# Side-chain substitutions in a minibinder for translation initiation factor 1A

The target, translation initiation factor 1A from Thermoprotei: MGKKRKGEEEARELVLPTEEGQVICVVTEMIGANYVKVLCMDGRERKARIPGRMRRRVWINPKDVVLLGIWEFDNSKGDVLYKYSREERKKLIEMGYLDPSLLEFEGVT

The starting design, an 86-residue helical minibinder: QSLRQLQRQLRQQFRQLMRQYRQVYRLARRLKQQGRLSQQVAQRLVQLFMQILDVETQMIENGAISDEQEDEVDDAKEQTLEIHRQ

Predicted structure:
Amino acid sequence: MGKKRKGEEEARELVLPTEEGQVICVVTEMIGANYVKVLCMDGRERKARIPGRMRRRVWINPKDVVLLGIWEFDNSKGDVLYKYSREERKKLIEMGYLDPSLLEFEGVT
Amino acid sequence: QSLRQLQRQLRQQFRQLMRQYRQVYRLARRLKQQGRLSQQVAQRLVQLFMQILDVETQMIENGAISDEQEDEVDDAKEQTLEIHRQ
């Protein structure tokens, strides 16, 4: 029996941008104590708030990949909803949800 | 001004803004349930929320915010989205 045919596991429960107003972004800069600048898969830069419940649990740095909830009343802004691990980032790229060119921004270095 | 004076002022600002925000939110929610929500009320809610966000950041930077207060801001953000959601 070929393990190659049976070795493919179902995708783990990867958090995906399935709701309207959600987008995957890359953190480009830390701004203020609880804000980040992000570059998103829709081509837009945004200012994103790190919610208090996340800020106390999760450390966010430039080059991190995050799920953003865009503010309906101000599309230039949003909340960080989730931070992806390195393994999750690889899966996002494989599945086409993240364009790896977003990780190649030169302005930070 | 001393750090403690600044912290006290920021906390007072926060409490005042949150009281105003909650008052407008209750009105906005009631009007929305009646199909009567105006742009003016919805915009006022956003204006208050943006002021709360500015104070929140200053409170974080100056060590003046509690976990409960940050949670209040998180909740206010969800309430503001709720009012503007179709």

The binder met the target with its second and third helices. On the target, the loop residues W71 and F73 formed an aromatic patch, with E72 between them. A basic region comprised R49, in a strand, and the helical R53, R55 and R56, along with the uncharged P51 and G52. Target residues A33, N34, Y35 and D79 completed the site. The starting binder faced the aromatic patch mostly with hydrophobic side chains and the arginines mostly with acidic ones.

All structures and outcomes here were predicted by a model, not measured, and real binding may differ. Each design carried one substitution made on the best design so far, and numbered positions always refer to the binder.

## E to N at position 70

In the third helix, binder E70 lay against target G52 and formed salt bridges with R55 and R56. With asparagine there, the design scored about level with the start, which remained the best design so far. N70 still touched target G52 and hydrogen-bonded to R55, suggesting that a neutral polar group could stand in for the charge.

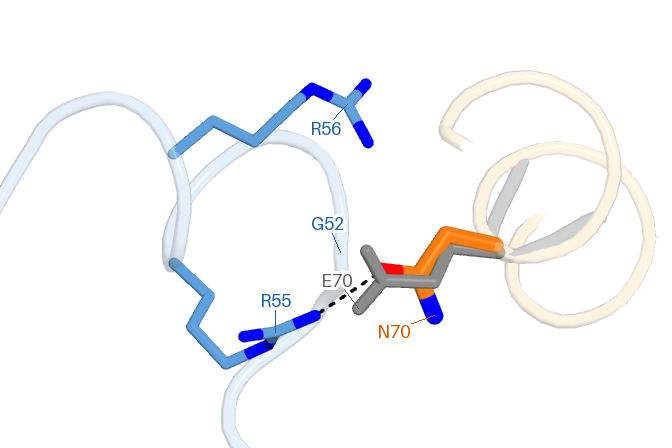
E to N at position 70 beside target G52, R55 and R56, with the old side chain in gray, the new one in orange and the target's residues in blue. Throughout, dashed lines are the polar contacts of just the one model drawn; some don't hold up in repeat predictions, and the text doesn't count them.

## V to N at position 46

Binder V46, in the second helix, rested against target F73. Substituting asparagine left the score essentially unchanged, and valine stayed. N46 touched the same ring, so this contact apparently depended little on a hydrophobic side chain.

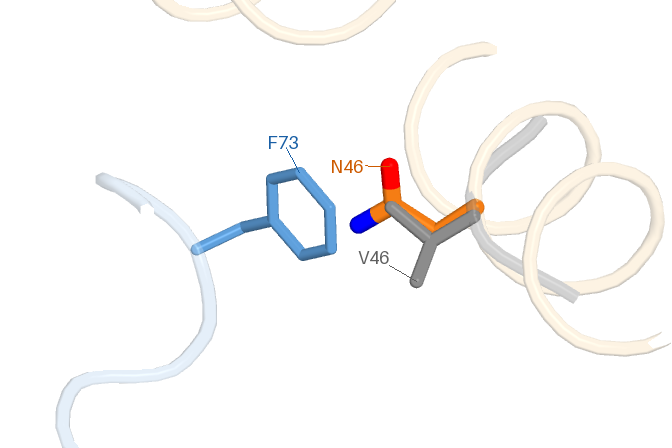
V to N at position 46, with target F73.

## E to K at position 70

Lysine reversed the charge of binder E70, the partner of target R55 and R56. This design scored far below the best so far and was dropped. The model could not place the binder with confidence, leaving no reliable contacts to read. Since neutral asparagine had been tolerated, the likely cause was repulsion from the arginines more than the loss of the acid.

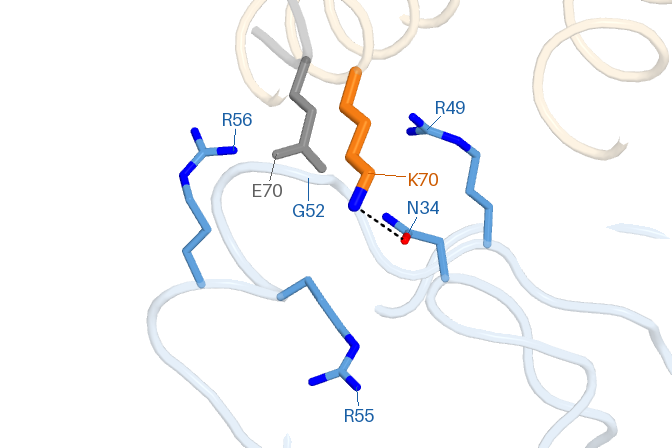
E to K at position 70, with target N34, R49, G52, R55 and R56.

## D to E at position 71

Binder D71, in the third helix, lay against target R53 and paired with the charges of R53 and R56. Glutamate, longer by one methylene, scored below the best design so far and was not kept. E71 bridged to target R56 but lost R53, and binder L81 lost touch with target W71. Keeping the charge was evidently not enough, and losing contact with R53 may have been the cost.

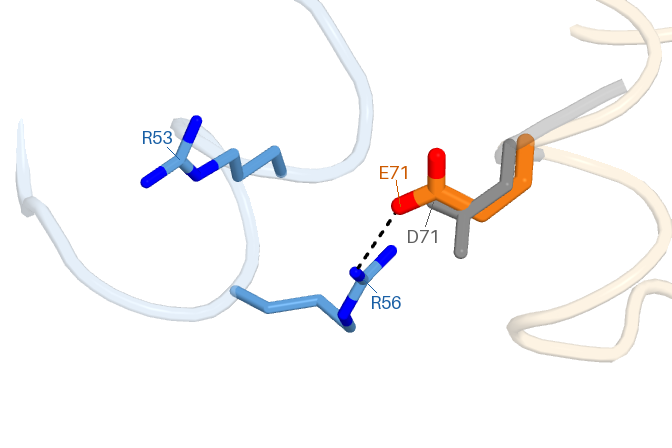
D to E at position 71, with target R53 and R56.

## T to Q at position 57

From the second helix, binder T57 hydrogen-bonded to target N34. The glutamine design scored on a par with the best so far, so threonine remained. Q57 gave up that bond and reached target Y35, while binder V73 came against target R49. The new packing may have offset the lost bond.

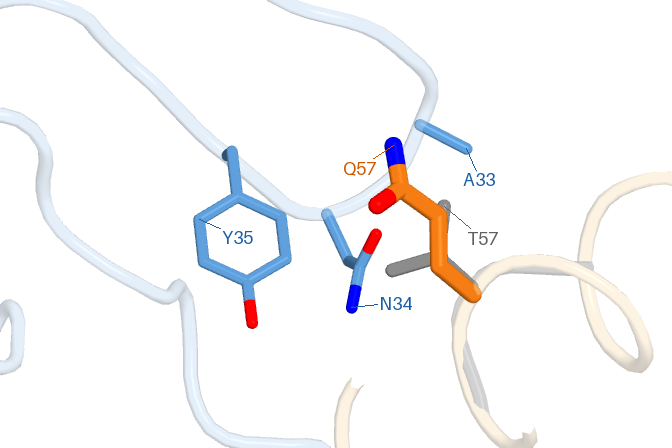
T to Q at position 57, with target A33, N34 and Y35.

## D to E at position 74

Binder D74, in the third helix, formed salt bridges with target R49 and R53, touched P51, and hydrogen-bonded to the backbone of G52 and R53. Lengthening it to glutamate put the score below that of the best design so far, and aspartate was retained.

Of those partners E74 kept only R49, and it approached the like charge of target D79. Binder L53 gained contact with R49 and binder E78 moved clear of D79, but binder E56 lost its hydrogen bond to target N34 and binder D75 its bridge to R53. Backbone hydrogen bonds demand close geometry, and the longer side chain probably overshot them.

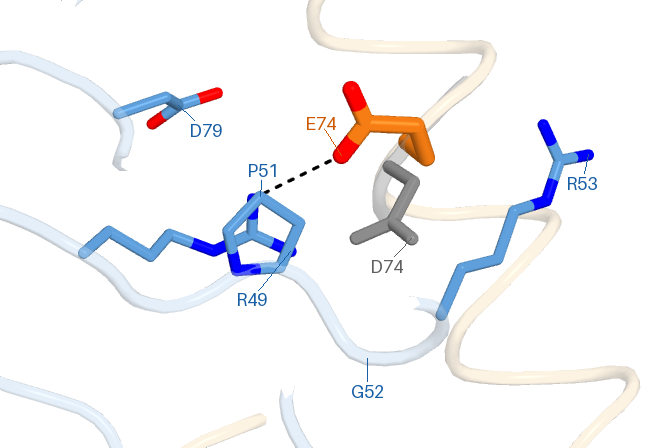
D to E at position 74, with target R49, P51, G52, R53 and D79.

## E to V at position 56

Binder E56, in the second helix, had a hydrogen bond to target N34 and a salt bridge to R49. Valine scored about the same and was not adopted. V56 only grazed N34. Binder L53 and K77 settled against target R49, while binder M50 left target F73 and binder L81 left both aromatic rings. The glutamate seemed dispensable, perhaps because other side chains could cover R49.

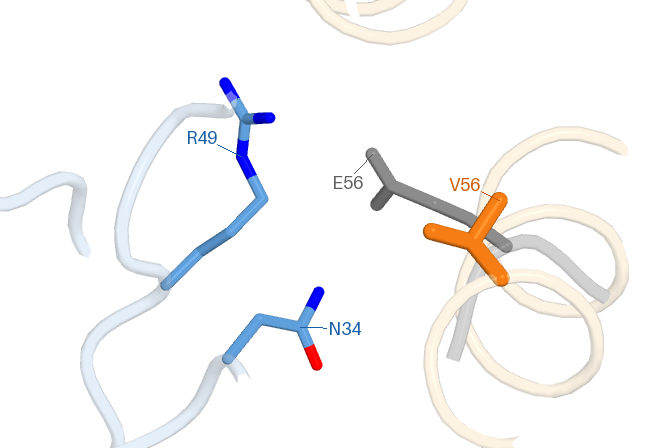
E to V at position 56, with target N34 and R49.

## F to L at position 49

Binder F49, in the second helix, contacted target W71 and F73. With leucine, the design scored above the start and became the best so far. L49 touched only F73, and binder L53 gained contact with target R49. A smaller side chain that was still hydrophobic may have let the helix seat more comfortably.

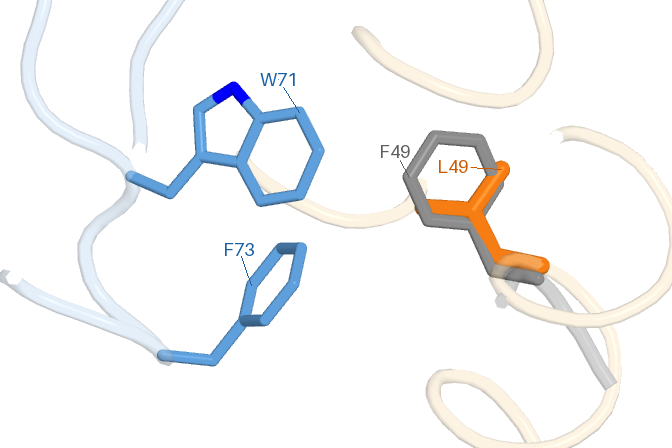
F to L at position 49, with target W71 and F73.

## D to Y at position 71

Tyrosine replaced binder D71, which had touched target R53 and bridged to R53 and R56. The result scored above the best design so far, and Y71 was carried forward with L49. The ring lay against target G52 and R53, with no salt bridges. Glycine leaves room for a flat ring, and aromatics pack well along arginine, which may explain the gain. Both aspartate and tyrosine touched R53, whereas the lower-scoring glutamate had not.

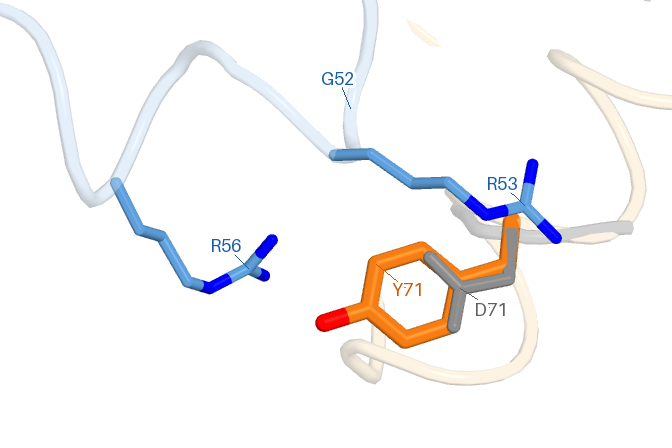
D to Y at position 71, with target G52, R53 and R56.

## T to F at position 80

Binder T80, in the third helix, sat against target F73. Phenylalanine scored far below the best design so far and was discarded. F80 still touched F73, but binder M50 lost target W71, binder K77 no longer lay against target D79, and binder E78 also moved away from D79. The bulky ring probably pushed neighboring side chains out of place.

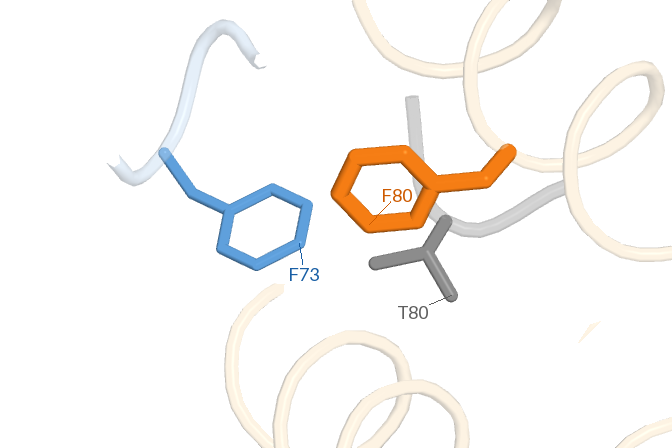
T to F at position 80, with target F73.

## L to K at position 53

Binder L53, in the second helix, now contacted both target R49 and W71. The lysine design scored far below the best so far, and leucine stayed. No dependable arrangement of the complex emerged. A positive charge beside an arginine, in a space that had held a hydrophobic group, was a plausible cause.

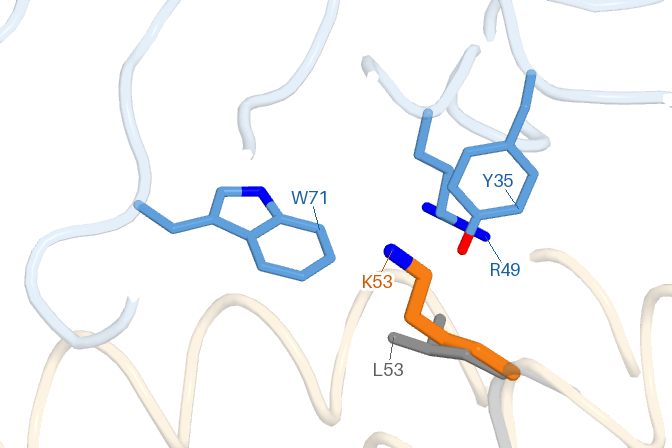
L to K at position 53, laid onto the earlier design's pose, with target Y35, R49 and W71.

## L to Y at position 53

Tyrosine was next to replace binder L53 between target R49 and W71. It too scored far below the best design so far and was set aside. Y53 kept those partners and binder V73 reached target R49, but binder L49 and M50 lost target F73, and binder K77 lost target W71. The ring seemed too large, and together with lysine it suggested a space suited to a medium aliphatic side chain.

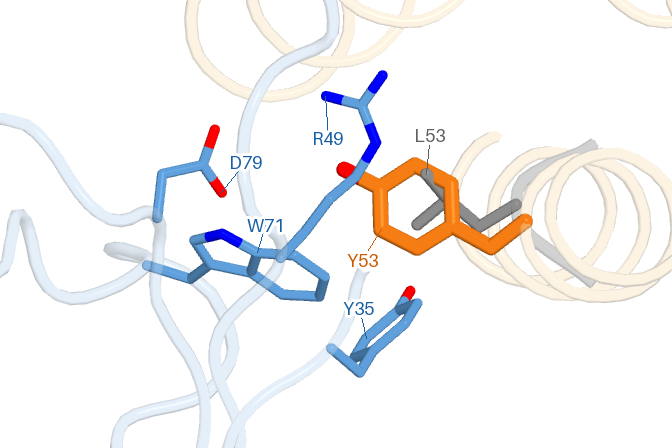
L to Y at position 53, with target Y35, R49, W71 and D79.

## L to K at position 49

Binder L49, which rested on target F73, was exchanged for lysine. The score fell far below that of the best design so far, so leucine was kept. The predicted placement was too uncertain to yield contacts. Phenylalanine and leucine had both supported a defined interface, so the likely problem was burying a charge against the aromatic patch.

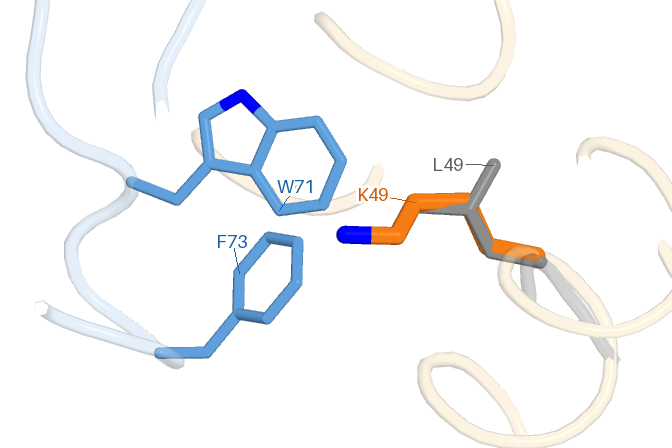
L to K at position 49, laid onto the earlier design's pose, with target W71 and F73.

## L to N at position 81

Near the end of the third helix, binder L81 touched target W71, E72 and F73. Asparagine scored above the best design so far and joined L49 and Y71.

N81 lay against target E72 and hydrogen-bonded to its backbone. Binder R85 gained packing and a salt bridge with E72, and binder K77 reached target F73. Binder M50 lost F73, and binder E78 moved away from the like charge of target D79. The amide probably helped by satisfying the loop's backbone, which leucine could not do.

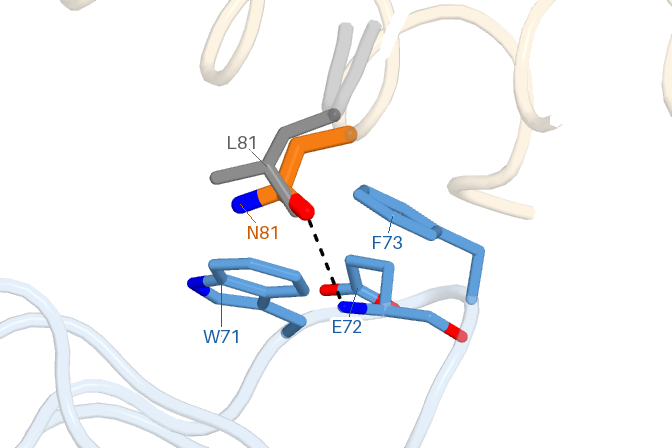
L to N at position 81, with target W71, E72 and F73.

## R to K at position 85

In the binder's terminal loop, R85 touched target E72 and formed a salt bridge with it. Lysine scored roughly even with the best design so far, and arginine remained. K85 kept the contact without the bridge, and binder E78 was again near target D79. That bridge therefore seemed a minor part of the gain from N81.

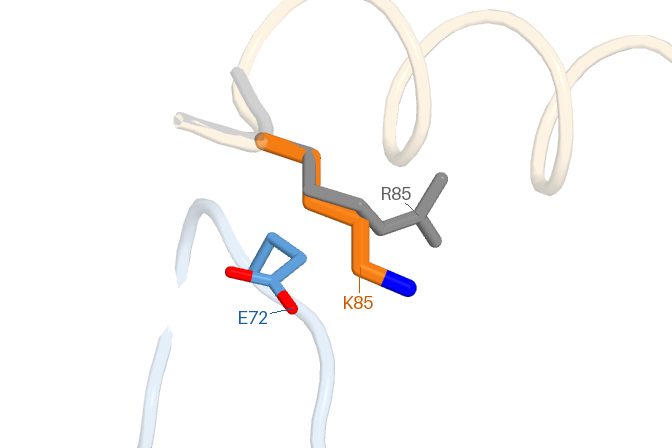
R to K at position 85, with target E72.

## Y to D at position 71

Binder Y71, lying against target G52 and R53, was returned to the original aspartate. This design scored about level with the best so far, so tyrosine stayed. D71 touched target R53 and recovered its bridges to R53 and R56, while binder D74 lost its packing against R53. With N81 present, tyrosine's earlier advantage was no longer evident, and the contacts did not explain why.

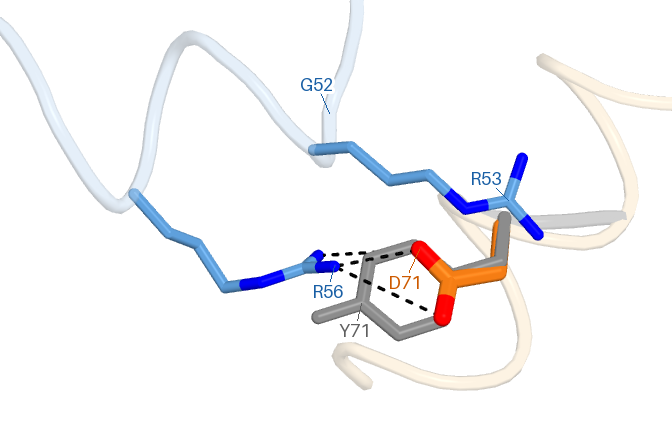
Y to D at position 71, with target G52, R53 and R56.

## The resulting design

The best design overall: QSLRQLQRQLRQQFRQLMRQYRQVYRLARRLKQQGRLSQQVAQRLVQLLMQILDVETQMIENGAISDEQEYEVDDAKEQTNEIHRQ

It carried F to L at position 49, D to Y at position 71 and L to N at position 81. It scored far above the start, and its interface was predicted with confidence.

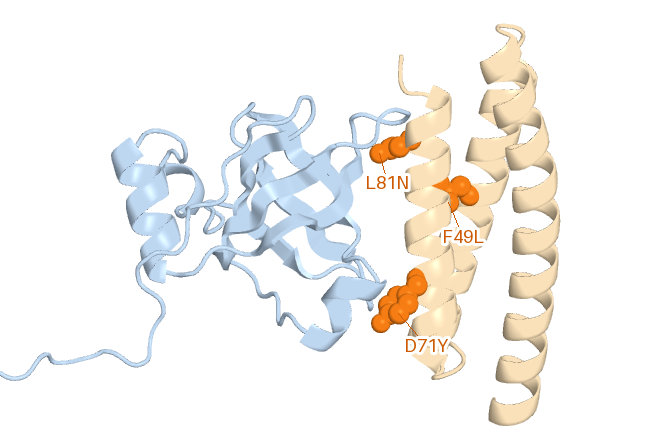
The final complex, with the target in pale blue, the binder in pale orange and the side chains that differ from the start as orange spheres.

## What this target wants from a binder

At the aromatic patch of target W71 and F73, the predictions favor side chains of modest size: leucine at positions 49 and 53, and threonine over phenylalanine at 80. They disfavor lysine at 49 or 53 and tyrosine at 53. At position 81 they favor asparagine, which can hydrogen-bond to the backbone of target E72.

In the basic region, the predictions favor aspartate over glutamate at position 74, where it reaches target R49, R53 and the backbone beside P51. Position 71 suits a side chain that stays against target R53, either tyrosine or aspartate rather than glutamate. Position 70 accepts glutamate or asparagine, but a positive charge there is best avoided.

Positions 46, 56, 57 and 85 each tolerated the one alternative tried. Binder M50, I60, D75, K77 and H84 also contacted the target but were never varied, so their preferences remain open.